A glutamate on one of the target's helices sits at the centre of this binding site, ringed by side chains from a nanobody's framework and loops. The target is a YrhB domain-containing protein from Pasteurella, possibly just one domain of it. The structures and binding outcomes here all come from computation, with no affinity measurement behind them.

Target sequence: MITKQYAQNKIEKLLKSDFKDQVVILEEATIESKFCWVFFYQSKKYIETQDFSYQLAGNAPYIVSKIDGAIEETGTAYNIAHYIDIFENKMKRSKI

Starting nanobody: EVQLVESGGGLVQPGGSLRLSCTTSTSLSGILATGWYRQAPGKQRELVASILFDGKTKYADSMKGRFTISRDNARNTVFLEMNNLTTEDTAVYYCNAIILDPGGYLSIYWGQGTQVTVSS

Structure prediction before any mutation:
């Protein structure tokens, strides 16, 4: 299984490609589940200034598989438990 | 809008203990993460501990074993128990809440802070 740091590095690379250095992973909110990690991110400027004009919207968290490091983008329409449940159930059905 | 109110700060001697409380204006089960941070004069605000919606906890390495985060969902309150305090623990302690708001905004709300002073 992959490590948290390896998974986080993959997400940081993806975020740098999309946003350069403008965003940061909220490590205090990172979720570990049985078969995945969930990474949340937000604007550095919003975090530093508390100015809502810098707040990202629609910044769905990423799921990273512990098995193979595959990245799945989630959504913002449901709570995070919903997306985790979908992923975990899929992994239970495909696990050997 | 989520409001957070910290309490329990004060003056304590080295080796002493304090319990901080953070009461949220909304249910803790609806909050992704609640955490405690501190900021000493001239330093950056740093994570002390956080507790996730599922009850799992995280601690900064330097706080490990001395500080305990916990929650009471019925009272919408998150606690930080601080033991074996030293002068290096002197700081303003802030609680925060990380919430996925309706409409898909990942928002961070902060309390006003409570002063902890460790001095003989």
């Amino acid at each position: 299984m992959i490590t948290k740091q390896y998974a986080q590095n993959k997400i940081e690379k993806l975020l740098k490609s999309d946003f350069k250095d403008q965003v940061v992973i909220l490590e205090e909110a990172t979720i570990e589940s049985k078969f995945c990690w969930v990474f949340f991110y937000q604007s550095k400027k919003y975090i530093e200034t508390q100015d809502f004009s810098y707040q990202l919207a629609g910044n769905a968290p990423y799921i990273v598989s512990k098995i193979d490091g595959a990245i799945e983008e989630t959504g913002t329409a449901y709570n995070i438990a919903h997306y985790i449940d979908i992923f975990e159930n899929k992994m239970k059905r495909s696990k050997i | 809008e989520v409001q957070l109110v910290e309490s329990g700060g004060g003056l304590v001697q080295p080796g002493g203990s304090l319990r901080l409380s953070c009461t949220t204006s909304t249910s803790l089960s609806g909050i992704l993460a609640t955490g405690w941070y501190r900021q000493a004069p001239g330093k950056q605000r740093e994570l002390v501990a956080s507790i996730l919606f599922d009850g799992k906890t995280k601690y900064a390495d330097s706080m490990k074993g001395r500080f305990t985060i916990s929650r009471d969902n019925a009272r919408n309150t998150v606690f930080l128990e601080m033991n074996n305090l030293t002068t290096e623990d002197t700081a303003v302690y802030y609680c925060n809440a990380i919430i996925l708001d309706p409409g898909g905004y990942l928002s961070i709300y902060w309390g006003q802070g409570t002063q902890v002073t460790v001095s003989s």

Numbering runs sequentially along each chain, without an antibody scheme. The glutamate is the target's E28. Beside it, the nanobody's CDR1 and CDR2 cover the target's A29 and I31, while CDR3 lies along its L26, F40 and Q55. Every mutation is in the binder, and each mutant is compared with the running best, initially the starting nanobody.

What does L106→W do? This CDR3 leucine rests on the target's L26 and F40, and its backbone hydrogen-bonds to Q42 and Q55.

Prediction: Binding is about unchanged, so the starting design stays. Tryptophan keeps the target's F40 and Q42 but exchanges L26 and Q55 for N59 and P61. The gains and losses plausibly cancel.

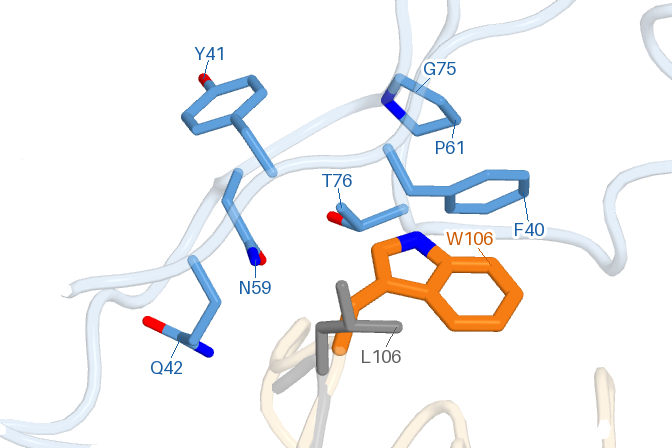
L106→W near the target's F40, Q42, N59 and P61, with the old side chain gray, the new one orange and target residues blue. Here and below, any dashes link polar atoms that lie close in one sampled model; the description keeps to bonds found in a majority of the models.

How does K58→Y fare together with L106→I? The CDR2 lysine lies against the target's E28 and hydrogen-bonds to the backbone of E27 and T30, despite the like charge of K4 nearby. The leucine covers the target's L26 and F40.

Prediction: The pair diminishes binding. No reliable pose emerges, so the mutations cannot be separated, though tyrosine would struggle to reproduce the bonds of lysine's flexible amine.

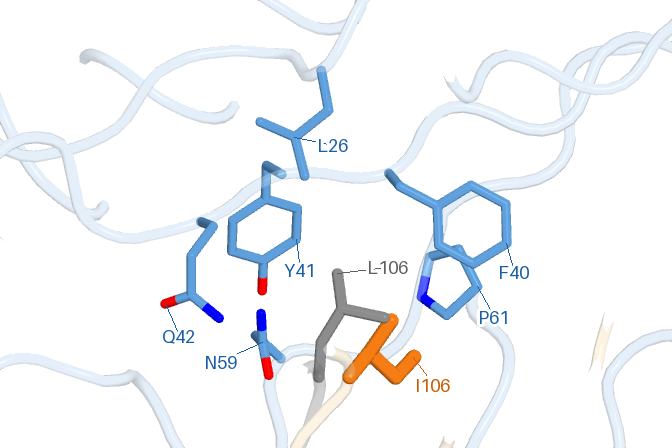
L106→I beside the target's L26, F40 and Q42.

What about L52→M with L106→A? In CDR2, L52 touches the target's A29 and I31, while L106 sits on its L26 and F40.

Prediction: This mutant binds more weakly, and its placement is uncertain. Alanine offers far less hydrophobic surface than leucine, but the floppier methionine could also be responsible.

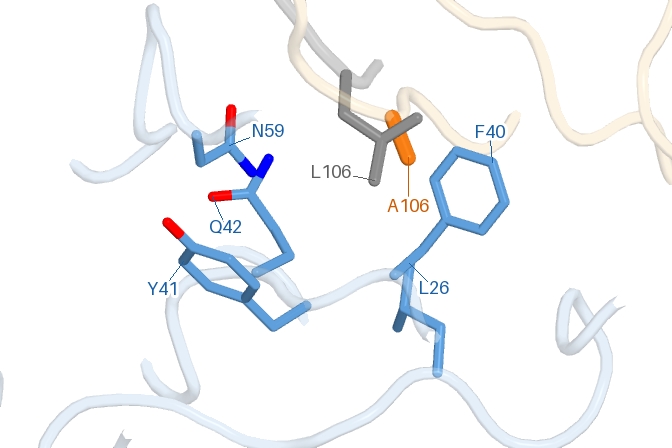
L106→A with the target's L26, F40 and Q42.

What follows from A33→M and S50→R? The CDR1 alanine touches the target's A29, and the CDR2 serine hydrogen-bonds to the backbone of its E28.

Prediction: Affinity holds roughly level, and the mutations are not kept. Both new side chains press on E28, and arginine retains the backbone bond. However, the binder's L47 and K58 lose their packing there, and K58 loses its bond to the target's E27. The newcomers seem merely to displace existing contacts.

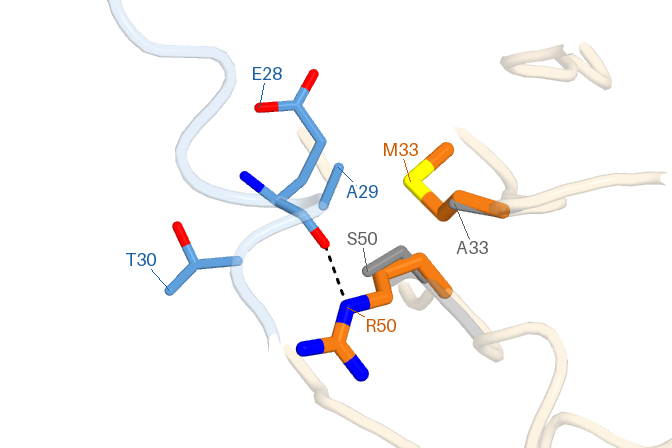
S50→R and A33→M around the target's E28, A29 and T30.

What happens with L100→W? This CDR3 leucine only grazes the target's T76 and Y78.

Prediction: Affinity increases greatly, and this mutant becomes the running best. Tryptophan packs against the target's F40, P61, T76, N79, I80 and Y83, and the binder's G103 gains a backbone hydrogen bond to T76. The broad indole ring probably fills a largely hydrophobic hollow that leucine leaves open, easily outweighing a lost contact between the binder's Y105 and the target's Q55.

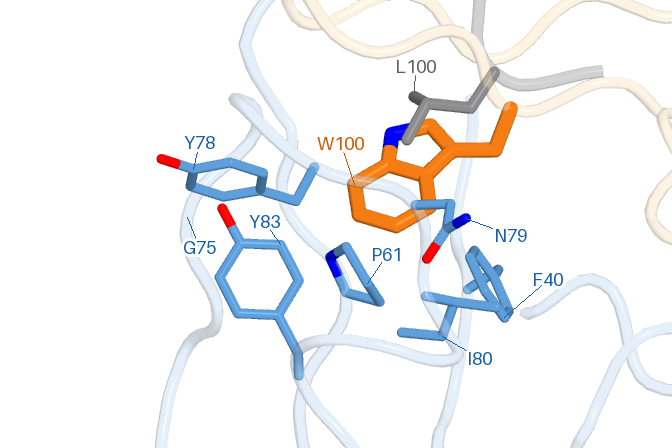
L100→W among the target's F40, P61, N79, I80 and Y83.

With W100 in place, what do Y105→H and I108→P do? Both lie in CDR3. Y105 touches the target's A57, while I108 contacts L26, Y46 and I47 and makes a backbone hydrogen bond to Y46.

Prediction: The effect is strongly negative, with no trustworthy pose. Proline lacks an amide hydrogen and constrains the backbone, which could upset the bond to Y46, but histidine's share is unknown.

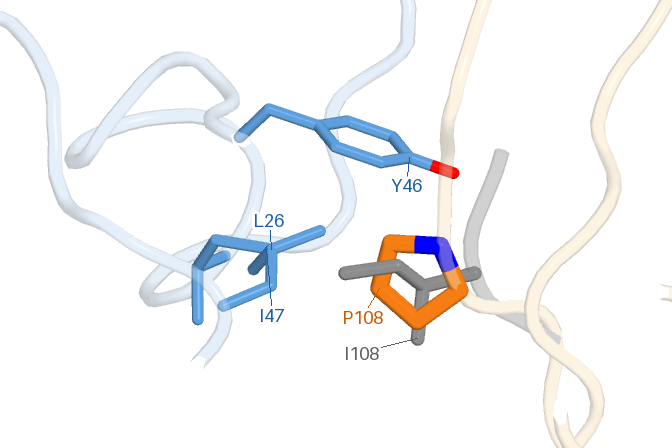
I108→P next to the target's L26, Y46 and I47.

How do L32→M and G104→S compare? The CDR1 leucine lies on the target's A29 and F40, and the CDR3 glycine bonds backbone to backbone with the target's G58.

Prediction: The mutant scores far below the running best and has no dependable pose. The loop may need a conformation that glycine adopts easily, or methionine may fit poorly against F40.

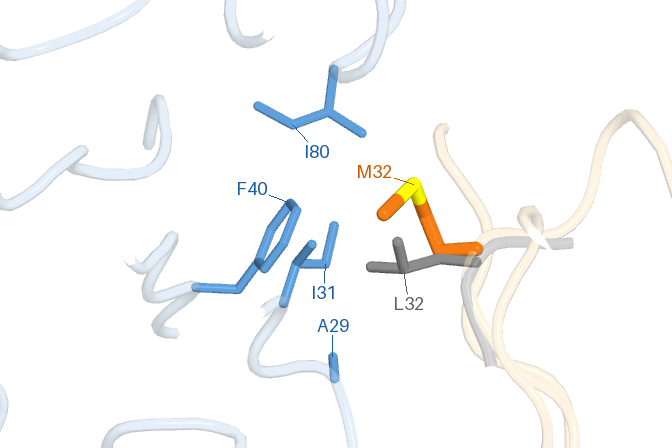
L32→M near the target's A29, I31, F40 and I80.

What is the effect of L52→V? In the running best, this leucine leans on the target's A29.

Prediction: Affinity decreases. Valine only skims the target from E28 to I31, and the binder's G103 loses its bond to the target's T76. The shorter side chain probably cannot span the gap.

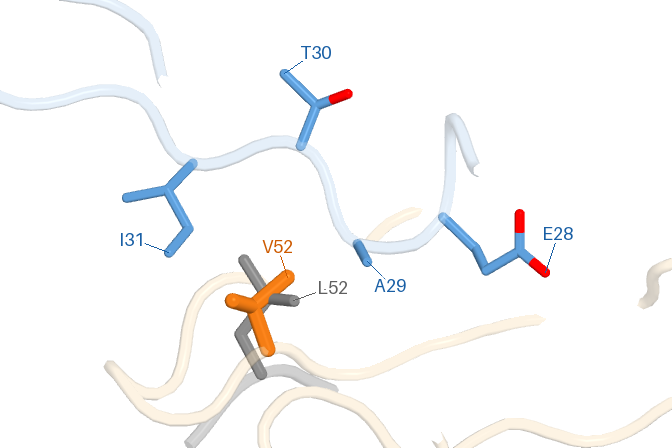
L52→V facing the target's E28, A29, T30 and I31.

What comes of F53→L with I108→V? The CDR2 phenylalanine covers the target's I31 and I80, and the isoleucine meets its L26, Y46 and I47.

Prediction: Together they sharply diminish binding. Leucine hardly reaches I80, and valine keeps only the I47 contact and the backbone bond to Y46. The binder's A33 and L52 also leave the target's A29, and S50 loses its bond to E28. Shrinking hydrophobic side chains at opposite ends of the site may loosen the whole fit, though neither mutation is isolated.

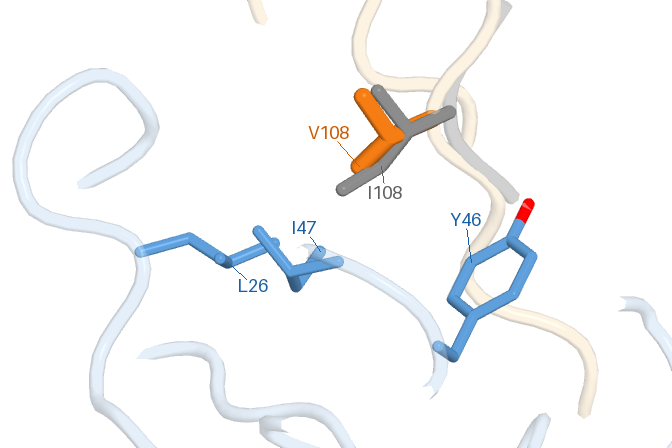
I108→V beside the target's L26, Y46 and I47.

Where does S107→R lead? This CDR3 serine hydrogen-bonds to the target's Q55.

Prediction: The mutant binds more weakly. Arginine loses the bond and merely brushes the target's Y46 and Q55. It is probably too long for a partner so close by.

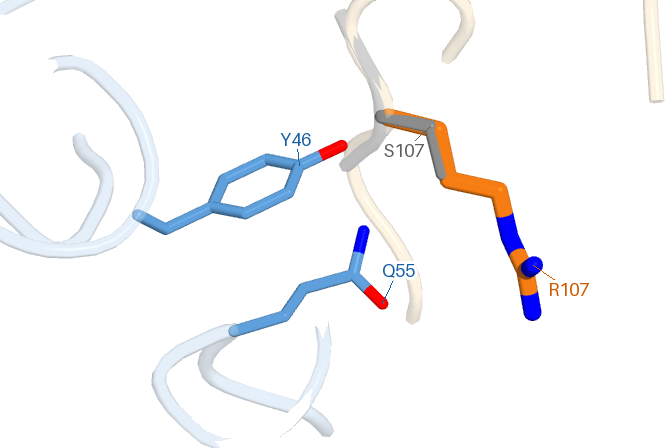
S107→R with the target's Y46 and Q55.

What does S50→R do alone, on the design carrying W100? The serine's partner is still the backbone of the target's E28.

Prediction: The effect is negative. Arginine keeps that bond and packs on E28, but the binder loses its A33 contact with A29, its F53 contact with I80 and its K58 bond to E27. A positive charge looks attractive beside glutamate, yet its bulk seems to disturb the neighbours. The earlier neutral result involves both A33→M and a different parent, so its cause stays open.

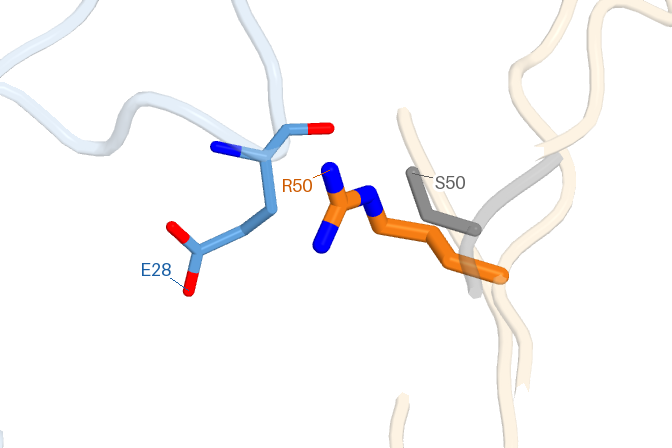
S50→R at the target's E28.

And L106→I by itself? The leucine contacts the target's L26 and F40, with backbone bonds to Q42 and Q55.

Prediction: It scores below the running best. Isoleucine keeps F40 and both bonds but misses L26. Tryptophan also gives up L26, but gains other partners, so the likely problem is packing lost without replacement.

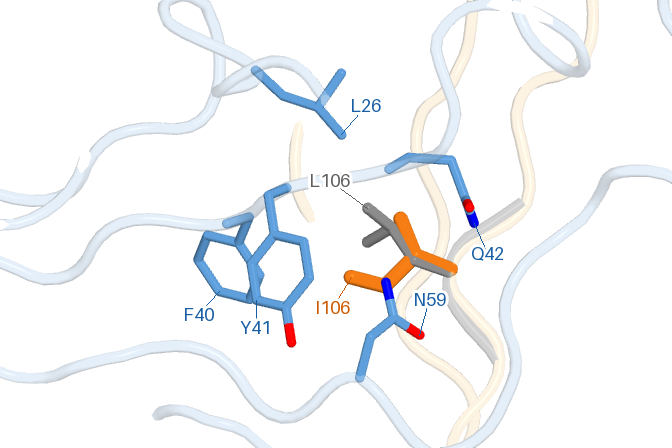
L106→I against the target's L26, F40 and Q42.

How does K56→H turn out? This CDR2 lysine hydrogen-bonds to the backbone of the target's E32.

Prediction: Affinity decreases. Histidine makes no lasting contact with the target. The missing bond may contribute, although the ring itself could be a poor fit here.

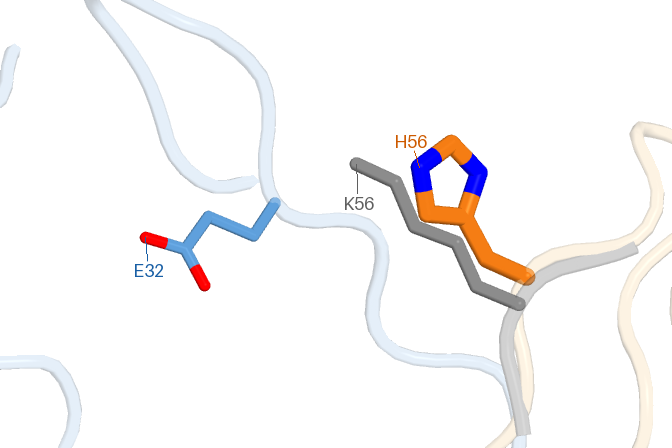
K56→H near the target's E32.

What if the mutation is S50→D? The serine bonds to the backbone of the target's E28.

Prediction: Binding is much weaker. Aspartate scarcely meets E28, and the binder's K58 stops packing there, while its I98 shifts from the target's L26 to A29. Repulsion between neighbouring carboxylates is the likely cause, compounded by the lost hydrogen bond.

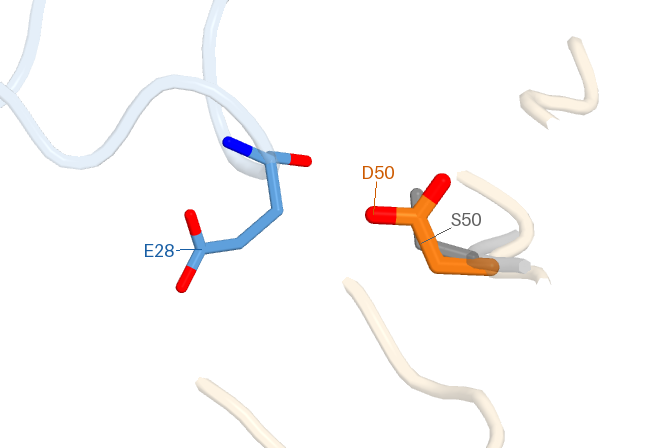
S50→D opposite the target's E28.

And S50→G, which removes the side chain facing the target's E28?

Prediction: The mutation diminishes binding. Glycine holds no steady contact, suggesting that serine's hydroxyl makes a real contribution. The penalty is smaller than with aspartate, as expected if a gap costs less than a repelling charge.

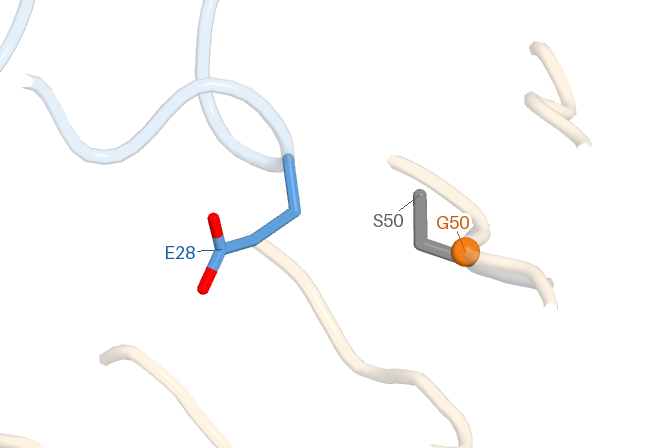
S50→G beside the target's E28.

What does K58→H bring? The lysine packs against the target's E28 and bonds to the backbone of E27 and T30, close to the positive K4.

Prediction: Affinity decreases steeply. Histidine has no stable partner, and further away the binder's W100 loses the target's N79 and its G103 loses the bond to T76. Lysine's reach and hydrogen bonds apparently matter more than any repulsion from K4.

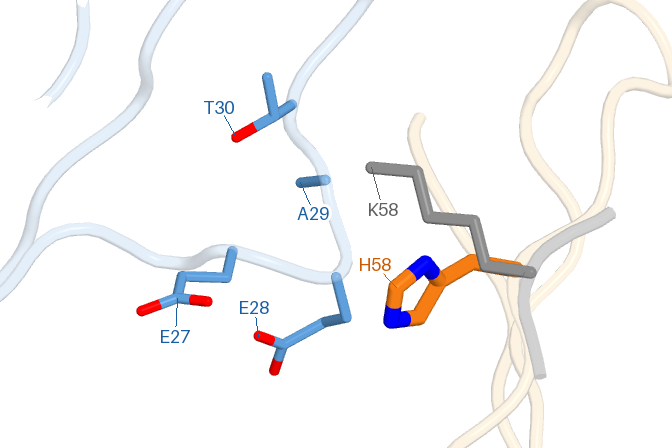
K58→H by the target's E27, E28, A29 and T30.

How does S107→T fare? The serine hydrogen-bonds to the target's Q55.

Prediction: It boosts binding and joins W100 in the running best. Threonine preserves the bond and adds packing on the target's F52, although the binder's I108 loses touch with L26. The extra methyl group probably supplies hydrophobic contact while leaving the hydroxyl in place.

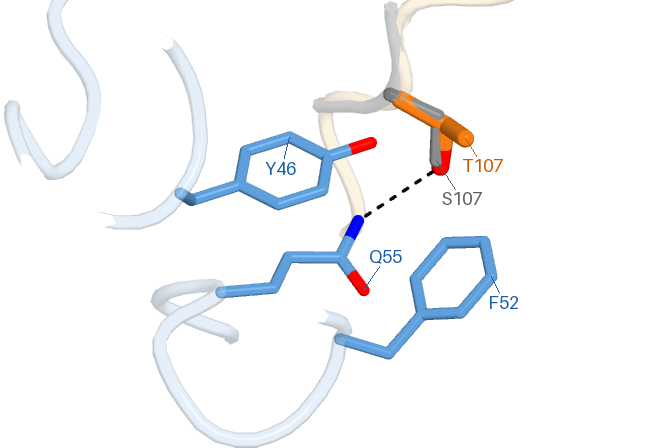
S107→T among the target's Y46, F52 and Q55.

What do K56→A and D101→Y do together? The lysine bonds to the backbone of the target's E32, and the CDR3 aspartate only brushes its T76.

Prediction: The mutant binds more tightly, and both mutations are kept. Alanine has no steady contact, and tyrosine still only brushes T76. The binder's G103 gains a backbone bond to the target's G58, while its P102 leaves Y78. These contacts do not clearly explain the gain, and neither mutation can take the credit alone. Evidently the bond to E32 can be given up in this combination.

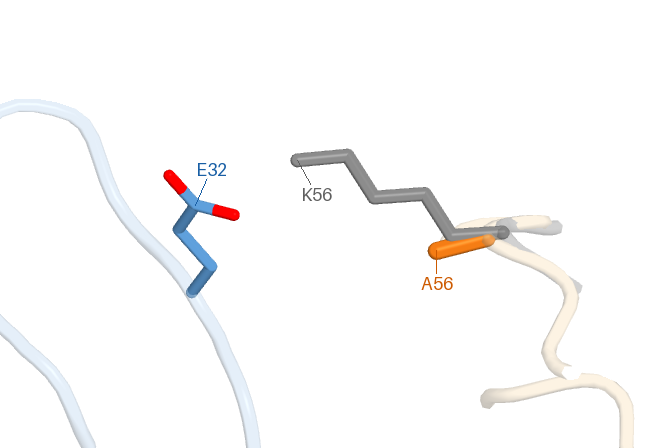
K56→A near the target's E32.

That mutant is the best design overall. It carries K56→A, L100→W, D101→Y and S107→T, has a confidently modelled interface, and is predicted to bind far more tightly than the starting nanobody.

Final nanobody: EVQLVESGGGLVQPGGSLRLSCTTSTSLSGILATGWYRQAPGKQRELVASILFDGATKYADSMKGRFTISRDNARNTVFLEMNNLTTEDTAVYYCNAIIWYPGGYLTIYWGQGTQVTVSS

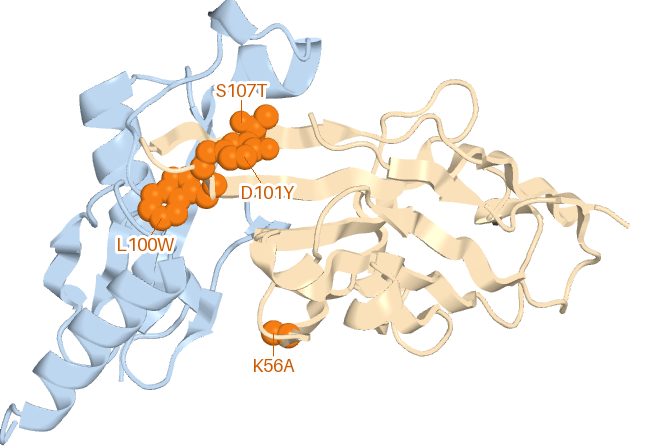
The final complex, with the target pale blue, the binder pale orange and side chains that differ from the start as orange spheres.

So what does this target want from a binder? Above all, the predictions favor a large aromatic side chain at binder position 100, filling the hollow lined by the target's F40, P61, I80 and Y83. Around the target's E28, they favor a small hydrogen-bonding serine at position 50 and a long lysine at 58. Position 107 does best with threonine, which pairs a hydroxyl for the target's Q55 with a methyl for its F52. Leucine suits 52 and 106, with tryptophan tolerated at 106 in the starting design. On the weaker evidence of paired mutations, they also favor keeping the binder's L32, F53, G104, Y105 and I108, and combining A56 with Y101.

The predictions argue against an acid or an empty space at binder position 50, arginine at 50 or 107, and histidine at 56 or 58. They also discourage trimming hydrophobic side chains that already reach the target, or risking the backbone hydrogen bonds that hold CDR3 against it.